# An antibody Fv against an HTH cro/C1-type domain-containing protein

The starting design is an antibody Fv, a paired set of heavy-chain (HC) and light-chain (LC) variable domains, for which modelling finds no well-defined position on the target. That target is an HTH cro/C1-type domain-containing protein, or possibly one domain of it. All structures and effects here come from comparing computed models, and none is measured.

Target: MRKKEDKYDFRAFGLAIKEARLKRGLTREQVGALIEIDPRYLTNIENKGQHPSIQVLYDLVSLLHVSVDEFFLPANNLVKSTRRLQIEKYMDSFTDKELSLMETLASGINEARNIED

Starting design: VH: EVKLQQSGAELVKPGASVKLSCTASGFTLDDYEMHWVKQRPGQGLEWIGRIDAEDGGQKYDPKFQGKATITVDMYSNIAYLRLTSLTSEDTAVYYCGRLFDDDDPDLWGAGTTVTVSS VL: DIELTQSPSSVPVTLGESVSISCRSSTSLYGYNGKIYLYWFLQRPGQSPQLLIYYATKRASGVSDRFSGSGSGTDFTLRISRVEAGDFGVYYCLQDSGITVTFGSGTKLEIK

Predicted starting complex, target first:
Amino acid sequence: MRKKEDKYDFRAFGLAIKEARLKRGLTREQVGALIEIDPRYLTNIENKGQHPSIQVLYDLVSLLHVSVDEFFLPANNLVKSTRRLQIEKYMDSFTDKELSLMETLASGINEARNIED
Amino acid sequence: EVKLQQSGAELVKPGASVKLSCTASGFTLDDYEMHWVKQRPGQGLEWIGRIDAEDGGQKYDPKFQGKATITVDMYSNIAYLRLTSLTSEDTAVYYCGRLFDDDDPDLWGAGTTVTVSS
Amino acid sequence: DIELTQSPSSVPVTLGESVSISCRSSTSLYGYNGKIYLYWFLQRPGQSPQLLIYYATKRASGVSDRFSGSGSGTDFTLRISRVEAGDFGVYYCLQDSGITVTFGSGTKLEIK
Repeated sequence: MRKKEDKYDFRAFGLAIKEARLKRGLTREQVGALIEIDPRYLTNIENKGQHPSIQVLYDLVSLLHVSVDEFFLPANNLVKSTRRLQIEKYMDSFTDKELSLMETLASGINEARNIED
Repeated sequence: EVKLQQSGAELVKPGASVKLSCTASGFTLDDYEMHWVKQRPGQGLEWIGRIDAEDGGQKYDPKFQGKATITVDMYSNIAYLRLTSLTSEDTAVYYCGRLFDDDDPDLWGAGTTVTVSS
Repeated sequence: DIELTQSPSSVPVTLGESVSISCRSSTSLYGYNGKIYLYWFLQRPGQSPQLLIYYATKRASGVSDRFSGSGSGTDFTLRISRVEAGDFGVYYCLQDSGITVTFGSGTKLEIK
């Protein structure tokens, strides 16, 4: 289906997994025993960009405490204005209900912009 | 040239220990699994175990647990097989190998003959 | 413990004939990533083993297309077409799931 060059490149994620494993003093044999996978499959994930299954992804990040957001949310490279940083700071203290209201407001702004364009 | 150079033949007495070496040239061990394989005279191949040179993780066939120890010296780029409490059943040719890598072809040493004789 | 059963233990063959060697595993050799961890090796007299087939069906670099592997899950076959003098020796199947490695008992290919 998807062309090989269009697939997500897991090499950075794999390196992060390896670094987290080594920091914890674990061998691939030990991790493989803990999450019930082949150590060679783990080598391929860590060193060769092997795409993990969803279950293995969950097991690895849970065991090794690797950030999912760092790798799987699109990077935003824009320089953040003071106003943007202040808005983000307010949201840090929001409850889920308050974030839902914020989401509704953001959706309304986006709809208003599209009508004028 | 990429190769594995194994140490010379060993004649040892029962109950002794022996340490066999496997020197890598043309590549570094830290990217590979190194495997050891036993072949008794006129018999088939038996897997002894492997070491992941990058993290030192080892795995052995149960028949060799307690008999064999596989190590690597990353500074000298040498893999080792230590055999203890030798008996006549340990008389064999022992091969080292850089095996089962997805990207690089299998590479075997020429084998080291160990003879256990009283 | 994974067991590999090879048959036959020995097969006499005339040059130019074709031959098939069987390997049966006690359990499925599908790996977690969908690959089949079944390999075929040839050991010629007095030599180190030589890889012929990896992942059940793929020929190793430099191996003649006279060699082909087939099979699935637990039952595997190595076929050798137009046997040449350099093909005589002992053939081993092997499993390597990344956990342990098991060799089959071997099949000797010898001149009829």

Numbering is sequential along each chain and follows no antibody scheme. Binder residues carry HC or LC, and unprefixed residues belong to the target. Each step makes one substitution in the incumbent, the best design so far.

## Step 1: HC Gly57Glu

Following HC Gly57Glu, the complex shows essentially unchanged predicted binding. The glutamate, in CDR-H2, rests against Thr27 in a target loop, but the starting design offers no reliable pose for comparison. The new contact brings no evident advantage, and the starting design remains the incumbent.

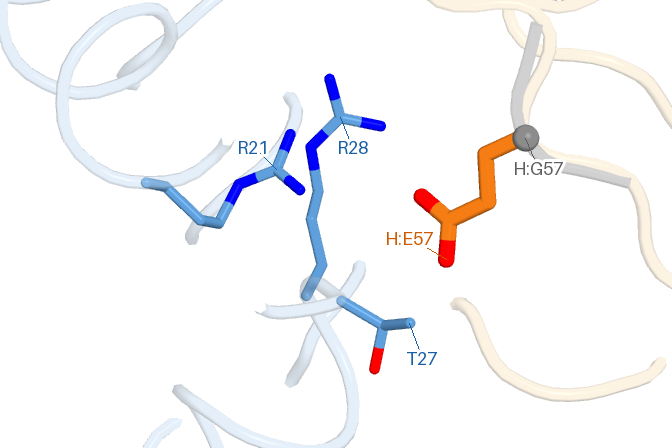
HC Gly57Glu near Arg21, Thr27 and Arg28, with the old binder laid onto the new pose, the old side chain gray, the new one orange and target residues blue. The close-ups each come from a single predicted structure, whose polar contacts are dashed; a bond that most other predictions lack is treated as absent in the text.

## Step 2: LC Gly98Tyr

LC Gly98Tyr is expected to strengthen binding. Where the glycine design had no settled pose, the tyrosine in CDR-L3 lies against Ile37, Asp38 and Pro39, at the junction of a loop and a helix. A broad ring in place of a bare backbone plausibly gives the Fv a surface to seat on. This design becomes the incumbent.

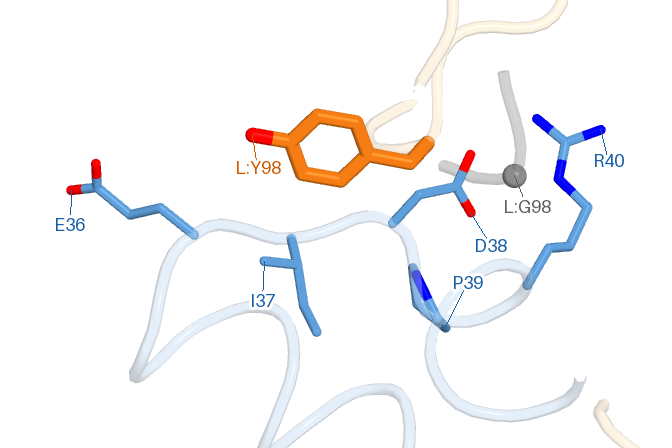
LC Gly98Tyr with the target segment from Glu36 to Arg40.

## Step 3: HC Glu54Asp

Against this target, HC Glu54Asp is predicted to be strongly unfavorable. The CDR-H2 glutamate forms salt bridges with Lys18 and Arg28 and a hydrogen bond with Asn47, all in helices. With aspartate, the complex no longer has a dependable pose. The charge is the same but the chain is one methylene shorter, which suggests that reach is critical. HC Glu54 stays.

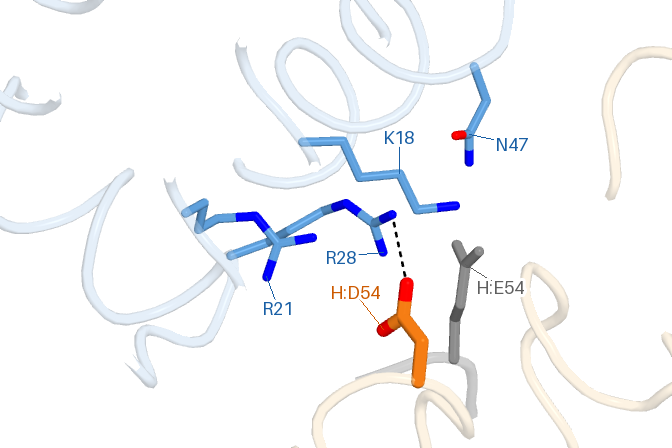
HC Glu54Asp with Lys18, Arg21, Arg28 and Asn47.

## Step 4: LC Tyr32Arg

If LC Tyr32Arg is introduced, modelled binding improves greatly. The CDR-L1 tyrosine contacts Asp38 and Tyr41 and hydrogen-bonds to Asn44. Arginine takes up a different site, lying along Glu36, Ile37 and Val56, hydrogen-bonding to the Ile35 backbone and forming a salt bridge with Asp59. It probably suits this site because its long stem can cover nonpolar surface while its charged tip reaches polar partners.

The wider interface also shifts. HC Lys59 meets Glu29 and HC Asp101 pairs with Lys48, although HC Glu33 comes near the like-charged Asp38. LC Asp96 gives up a backbone hydrogen bond to Arg40, and LC Tyr98 leaves Asp38 and Pro39. The substitution is carried forward.

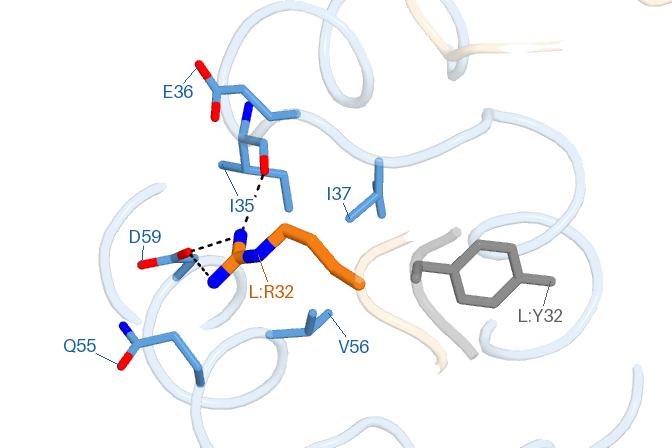
LC Tyr32Arg with Ile35, Glu36, Ile37, Gln55, Val56 and Asp59, the old binder laid onto the new pose.

## Step 5: HC Phe100Gly

The computed consequence of HC Phe100Gly is weakened binding. The CDR-H3 phenylalanine packs against Arg40 and hydrogen-bonds to it through the backbone, whereas glycine makes no lasting contact. The HC Asp101 salt bridge to Lys48 and the HC Asp102 hydrogen bond to Asn44 also disappear, so the ring may help hold the loop in shape. HC Glu33 moves away from Asp38, but that relief does not compensate. The incumbent stands.

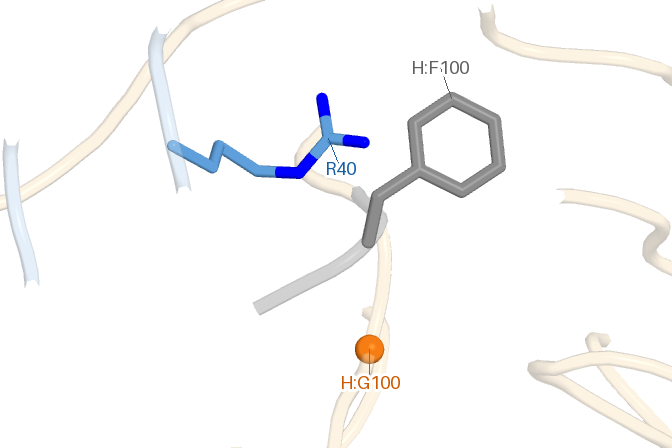
HC Phe100Gly beside Arg40.

## Step 6: LC Asn33Asp

After LC Asn33Asp, predicted binding is much as before. Both residues lean on Tyr41 from CDR-L1. They are nearly identical in size and shape, and the added charge appears to matter little. The incumbent keeps its asparagine.

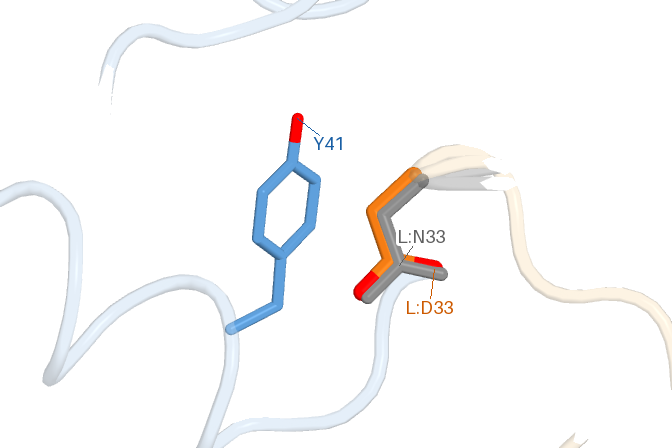
LC Asn33Asp beside Tyr41.

## Step 7: LC Asn33Met

LC Asn33Met is expected to weaken binding severely. The asparagine sits against Tyr41, but with methionine the binder has no reliable placement at all. Since aspartate is tolerated, the position seems to call for a short, polar side chain, although length and polarity cannot be separated here. The substitution is dropped.

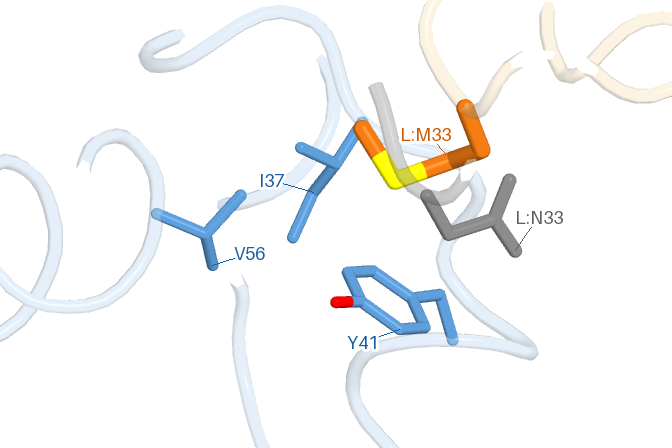
LC Asn33Met with Ile37, Tyr41 and Val56.

## Step 8: HC Glu33Phe

For binding to the target, HC Glu33Phe is computed to be favorable. The CDR-H1 glutamate packs on Arg40 and forms a salt bridge with it, but also lies near the acidic Glu29 and Asp38. Phenylalanine keeps the packing and extends it to Pro39. Rings stack well on proline and arginine, and this fit, together with relief from repulsion, probably outweighs the lost salt bridge. This is the new incumbent.

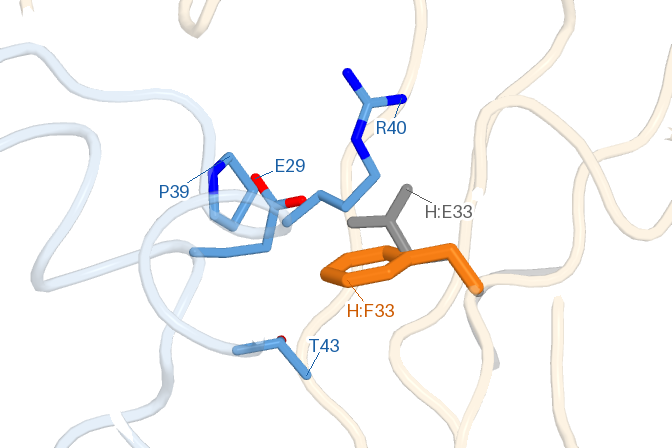
HC Glu33Phe with Glu29, Pro39, Arg40 and Thr43.

## Step 9: HC Asp103His

If HC Asp103His is made, binding is predicted to stay about the same. The CDR-H3 aspartate has a salt bridge to Lys48, while histidine only grazes that residue and Asn44. HC Asp101 loses its pairing with Lys48 too. Ion pairs to this loop lysine thus seem to contribute little, perhaps because water competes for them. The incumbent is retained.

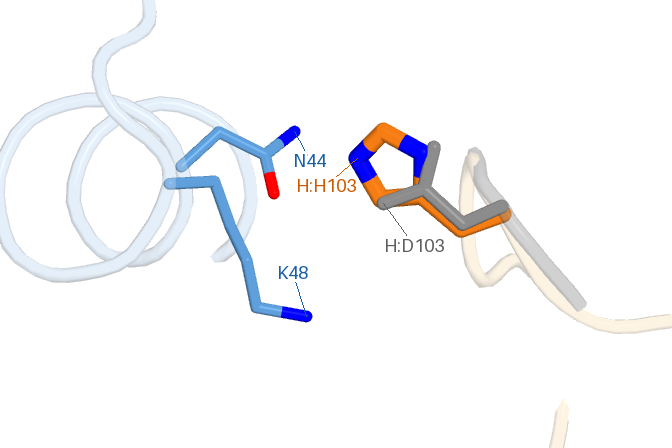
HC Asp103His with Asn44 and Lys48.

## Step 10: LC Val101Gly

The modelled result of LC Val101Gly is preserved binding. Neither residue at this CDR-L3 position touches the target consistently. Elsewhere, LC Asp96 regains its backbone hydrogen bond to Arg40 and draws away from Asp38, while HC Arg50 loses contact with Pro39. These shifts may offset one another, and the valine stays.

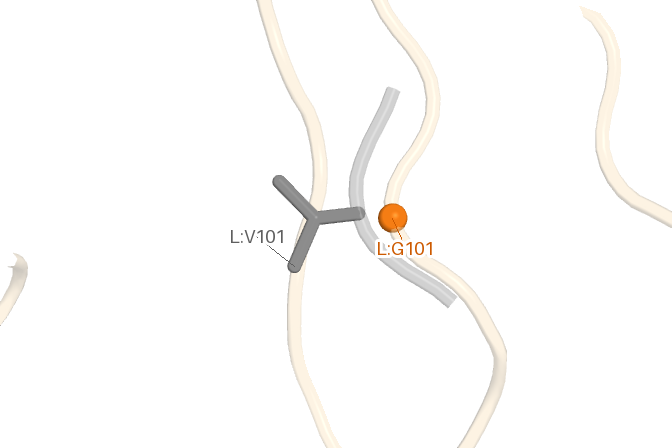
LC Val101Gly, with no target residue near enough to be drawn.

## Step 11: LC Ser97Gly

Following LC Ser97Gly, the complex shows no appreciable change in predicted binding. The CDR-L3 serine has no persistent target contact, and glycine merely brushes Asp38. Removing the side chain apparently costs little, and the incumbent is unchanged.

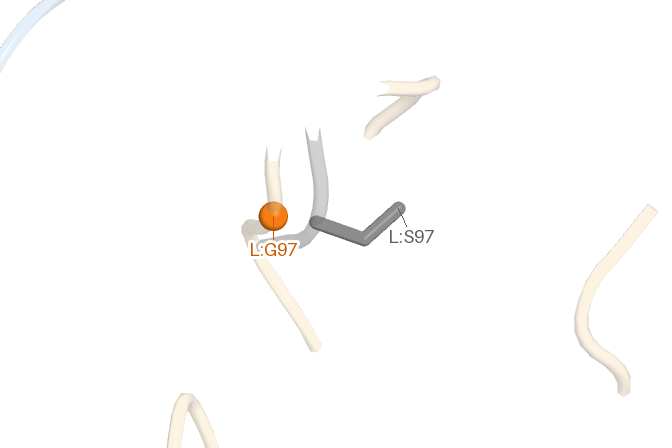
LC Ser97Gly, with no target residue within drawing range.

## Step 12: HC Gln58Thr

HC Gln58Thr is expected to leave binding where it is. Glutamine and threonine alike make only glancing contact with Glu29, so this CDR-H2 side chain seems peripheral. The substitution is not adopted.

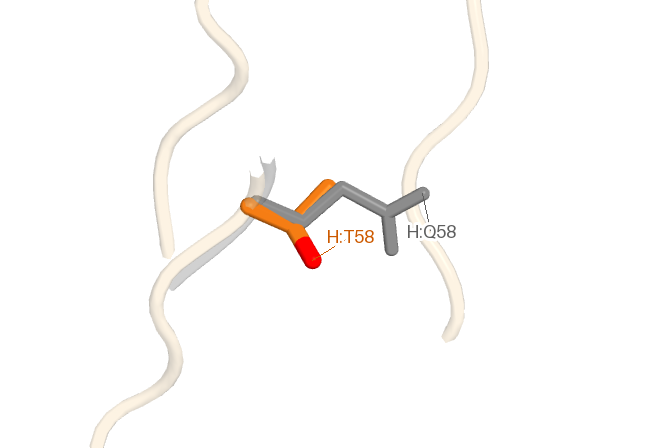
HC Gln58Thr, with no target residue close enough to show.

## Step 13: LC Tyr37Met

On this target, LC Tyr37Met has no clear predicted effect. Methionine takes over the packing of the CDR-L1 tyrosine against Asp38, while LC Arg32 loses a backbone hydrogen bond to Ser53. A flexible side chain of some bulk appears to serve as well as the ring. The incumbent keeps its tyrosine.

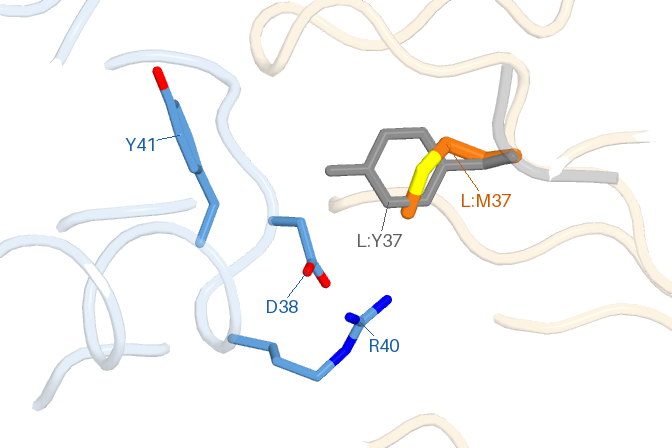
LC Tyr37Met with Asp38, Arg40 and Tyr41.

## Step 14: LC Asp96Tyr

If LC Asp96Tyr is introduced, computed binding holds roughly level. The CDR-L3 aspartate forms a salt bridge with Arg40 but sits near the like-charged Asp38. Tyrosine packs against and hydrogen-bonds to both, and LC Tyr98 gains contact with Gly32. The trade resembles that at HC position 33, yet here it yields no gain, a difference the contacts do not explain. The aspartate remains.

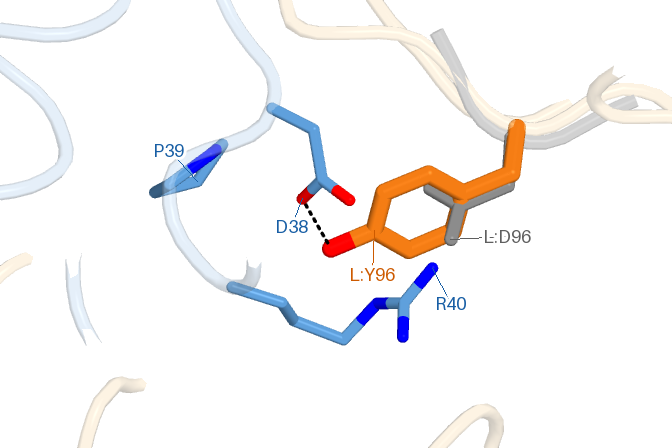
LC Asp96Tyr with Asp38, Pro39 and Arg40.

## Step 15: HC Gly57Phe

The predicted consequence of HC Gly57Phe is greatly weakened binding. Glycine scarcely reaches Thr27 and Glu29, and phenylalanine packs against both. However, the nearby HC Asp55 loses its salt bridge to Arg21, its contact with Thr27 and its hydrogen bond to the Arg28 backbone. New contacts from HC Asp31 to Asn47 and Lys48, and between the backbones of LC Arg32 and Glu36, do not make up the loss. The ring probably displaces this part of CDR-H2, and the glycine is kept.

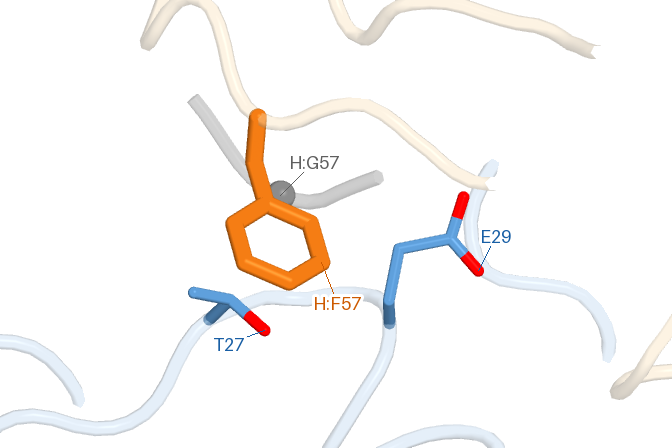
HC Gly57Phe with Thr27 and Glu29.

## Step 16: HC Gly57Asp

Following HC Gly57Asp, the complex shows sharply impaired predicted binding. In place of the glycine's light contact with Thr27 and Glu29, no trustworthy pose remains. Repulsion from Glu29 may contribute, but uncharged phenylalanine is also damaging, suggesting that the seated loop needs glycine's small size or backbone freedom. The neutral result for glutamate in step 1 comes from a design with no settled pose to lose. The incumbent stands.

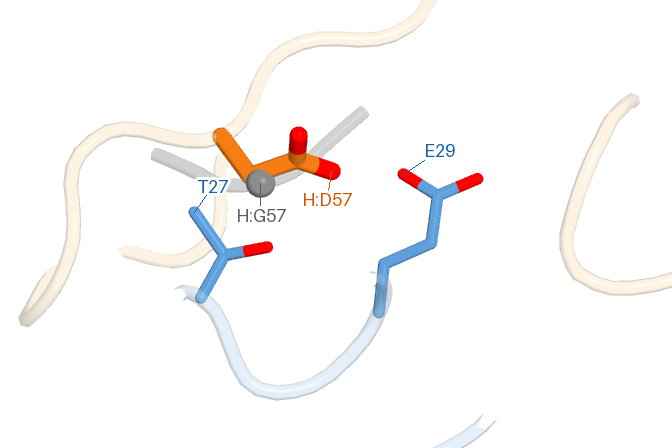
HC Gly57Asp with Thr27 and Glu29.

## The final design

The best design overall combines LC Gly98Tyr + LC Tyr32Arg + HC Glu33Phe. It is predicted to bind far better than the starting design, and its interface is modelled with confidence.

Final design: VH: EVKLQQSGAELVKPGASVKLSCTASGFTLDDYFMHWVKQRPGQGLEWIGRIDAEDGGQKYDPKFQGKATITVDMYSNIAYLRLTSLTSEDTAVYYCGRLFDDDDPDLWGAGTTVTVSS VL: DIELTQSPSSVPVTLGESVSISCRSSTSLYGRNGKIYLYWFLQRPGQSPQLLIYYATKRASGVSDRFSGSGSGTDFTLRISRVEAGDFGVYYCLQDSYITVTFGSGTKLEIK

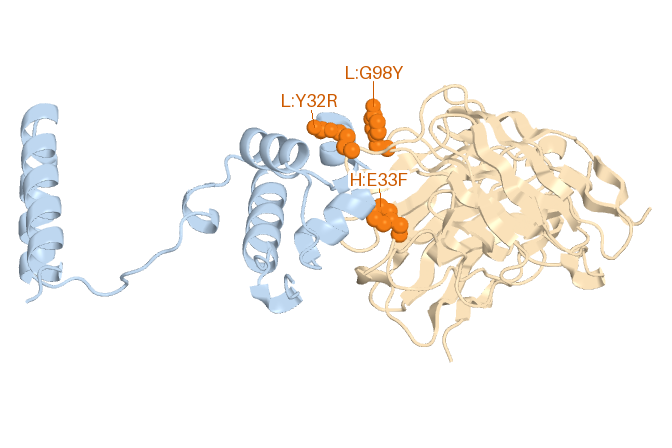
The whole final complex, with the target pale blue, the binder pale orange and the side chains that differ from the start as orange spheres.

## What the target asks of a binder

The predictions favor long, charged side chains at separate anchoring sites. LC Arg32 runs past Ile37 and Val56 to Asp59, while HC Glu54 reaches Lys18 and Arg28. HC Asp52 and HC Asp55 add salt bridges to the same basic patch, at Arg28 and Arg21 respectively.

Between these sites, the models favor aromatic rings along the stretch from Glu36 to Arg40: LC Tyr98 on Glu36 and Ile37, HC Phe33 on Pro39 and Arg40, and HC Phe100 on Arg40. They also prefer a short, polar residue at LC 33 against Tyr41, and glycine at HC 57. The substitutions tried at HC 58 and 103 and at LC 37, 96, 97 and 101 make little predicted difference.

The computed results argue against shortening HC Glu54, stripping the ring from HC Phe100, lengthening LC 33 to methionine, or adding a side chain at HC 57 in the seated complex. They also disfavor an acid at HC 33, where pairing with Arg40 comes at the price of lying near Glu29 and Asp38.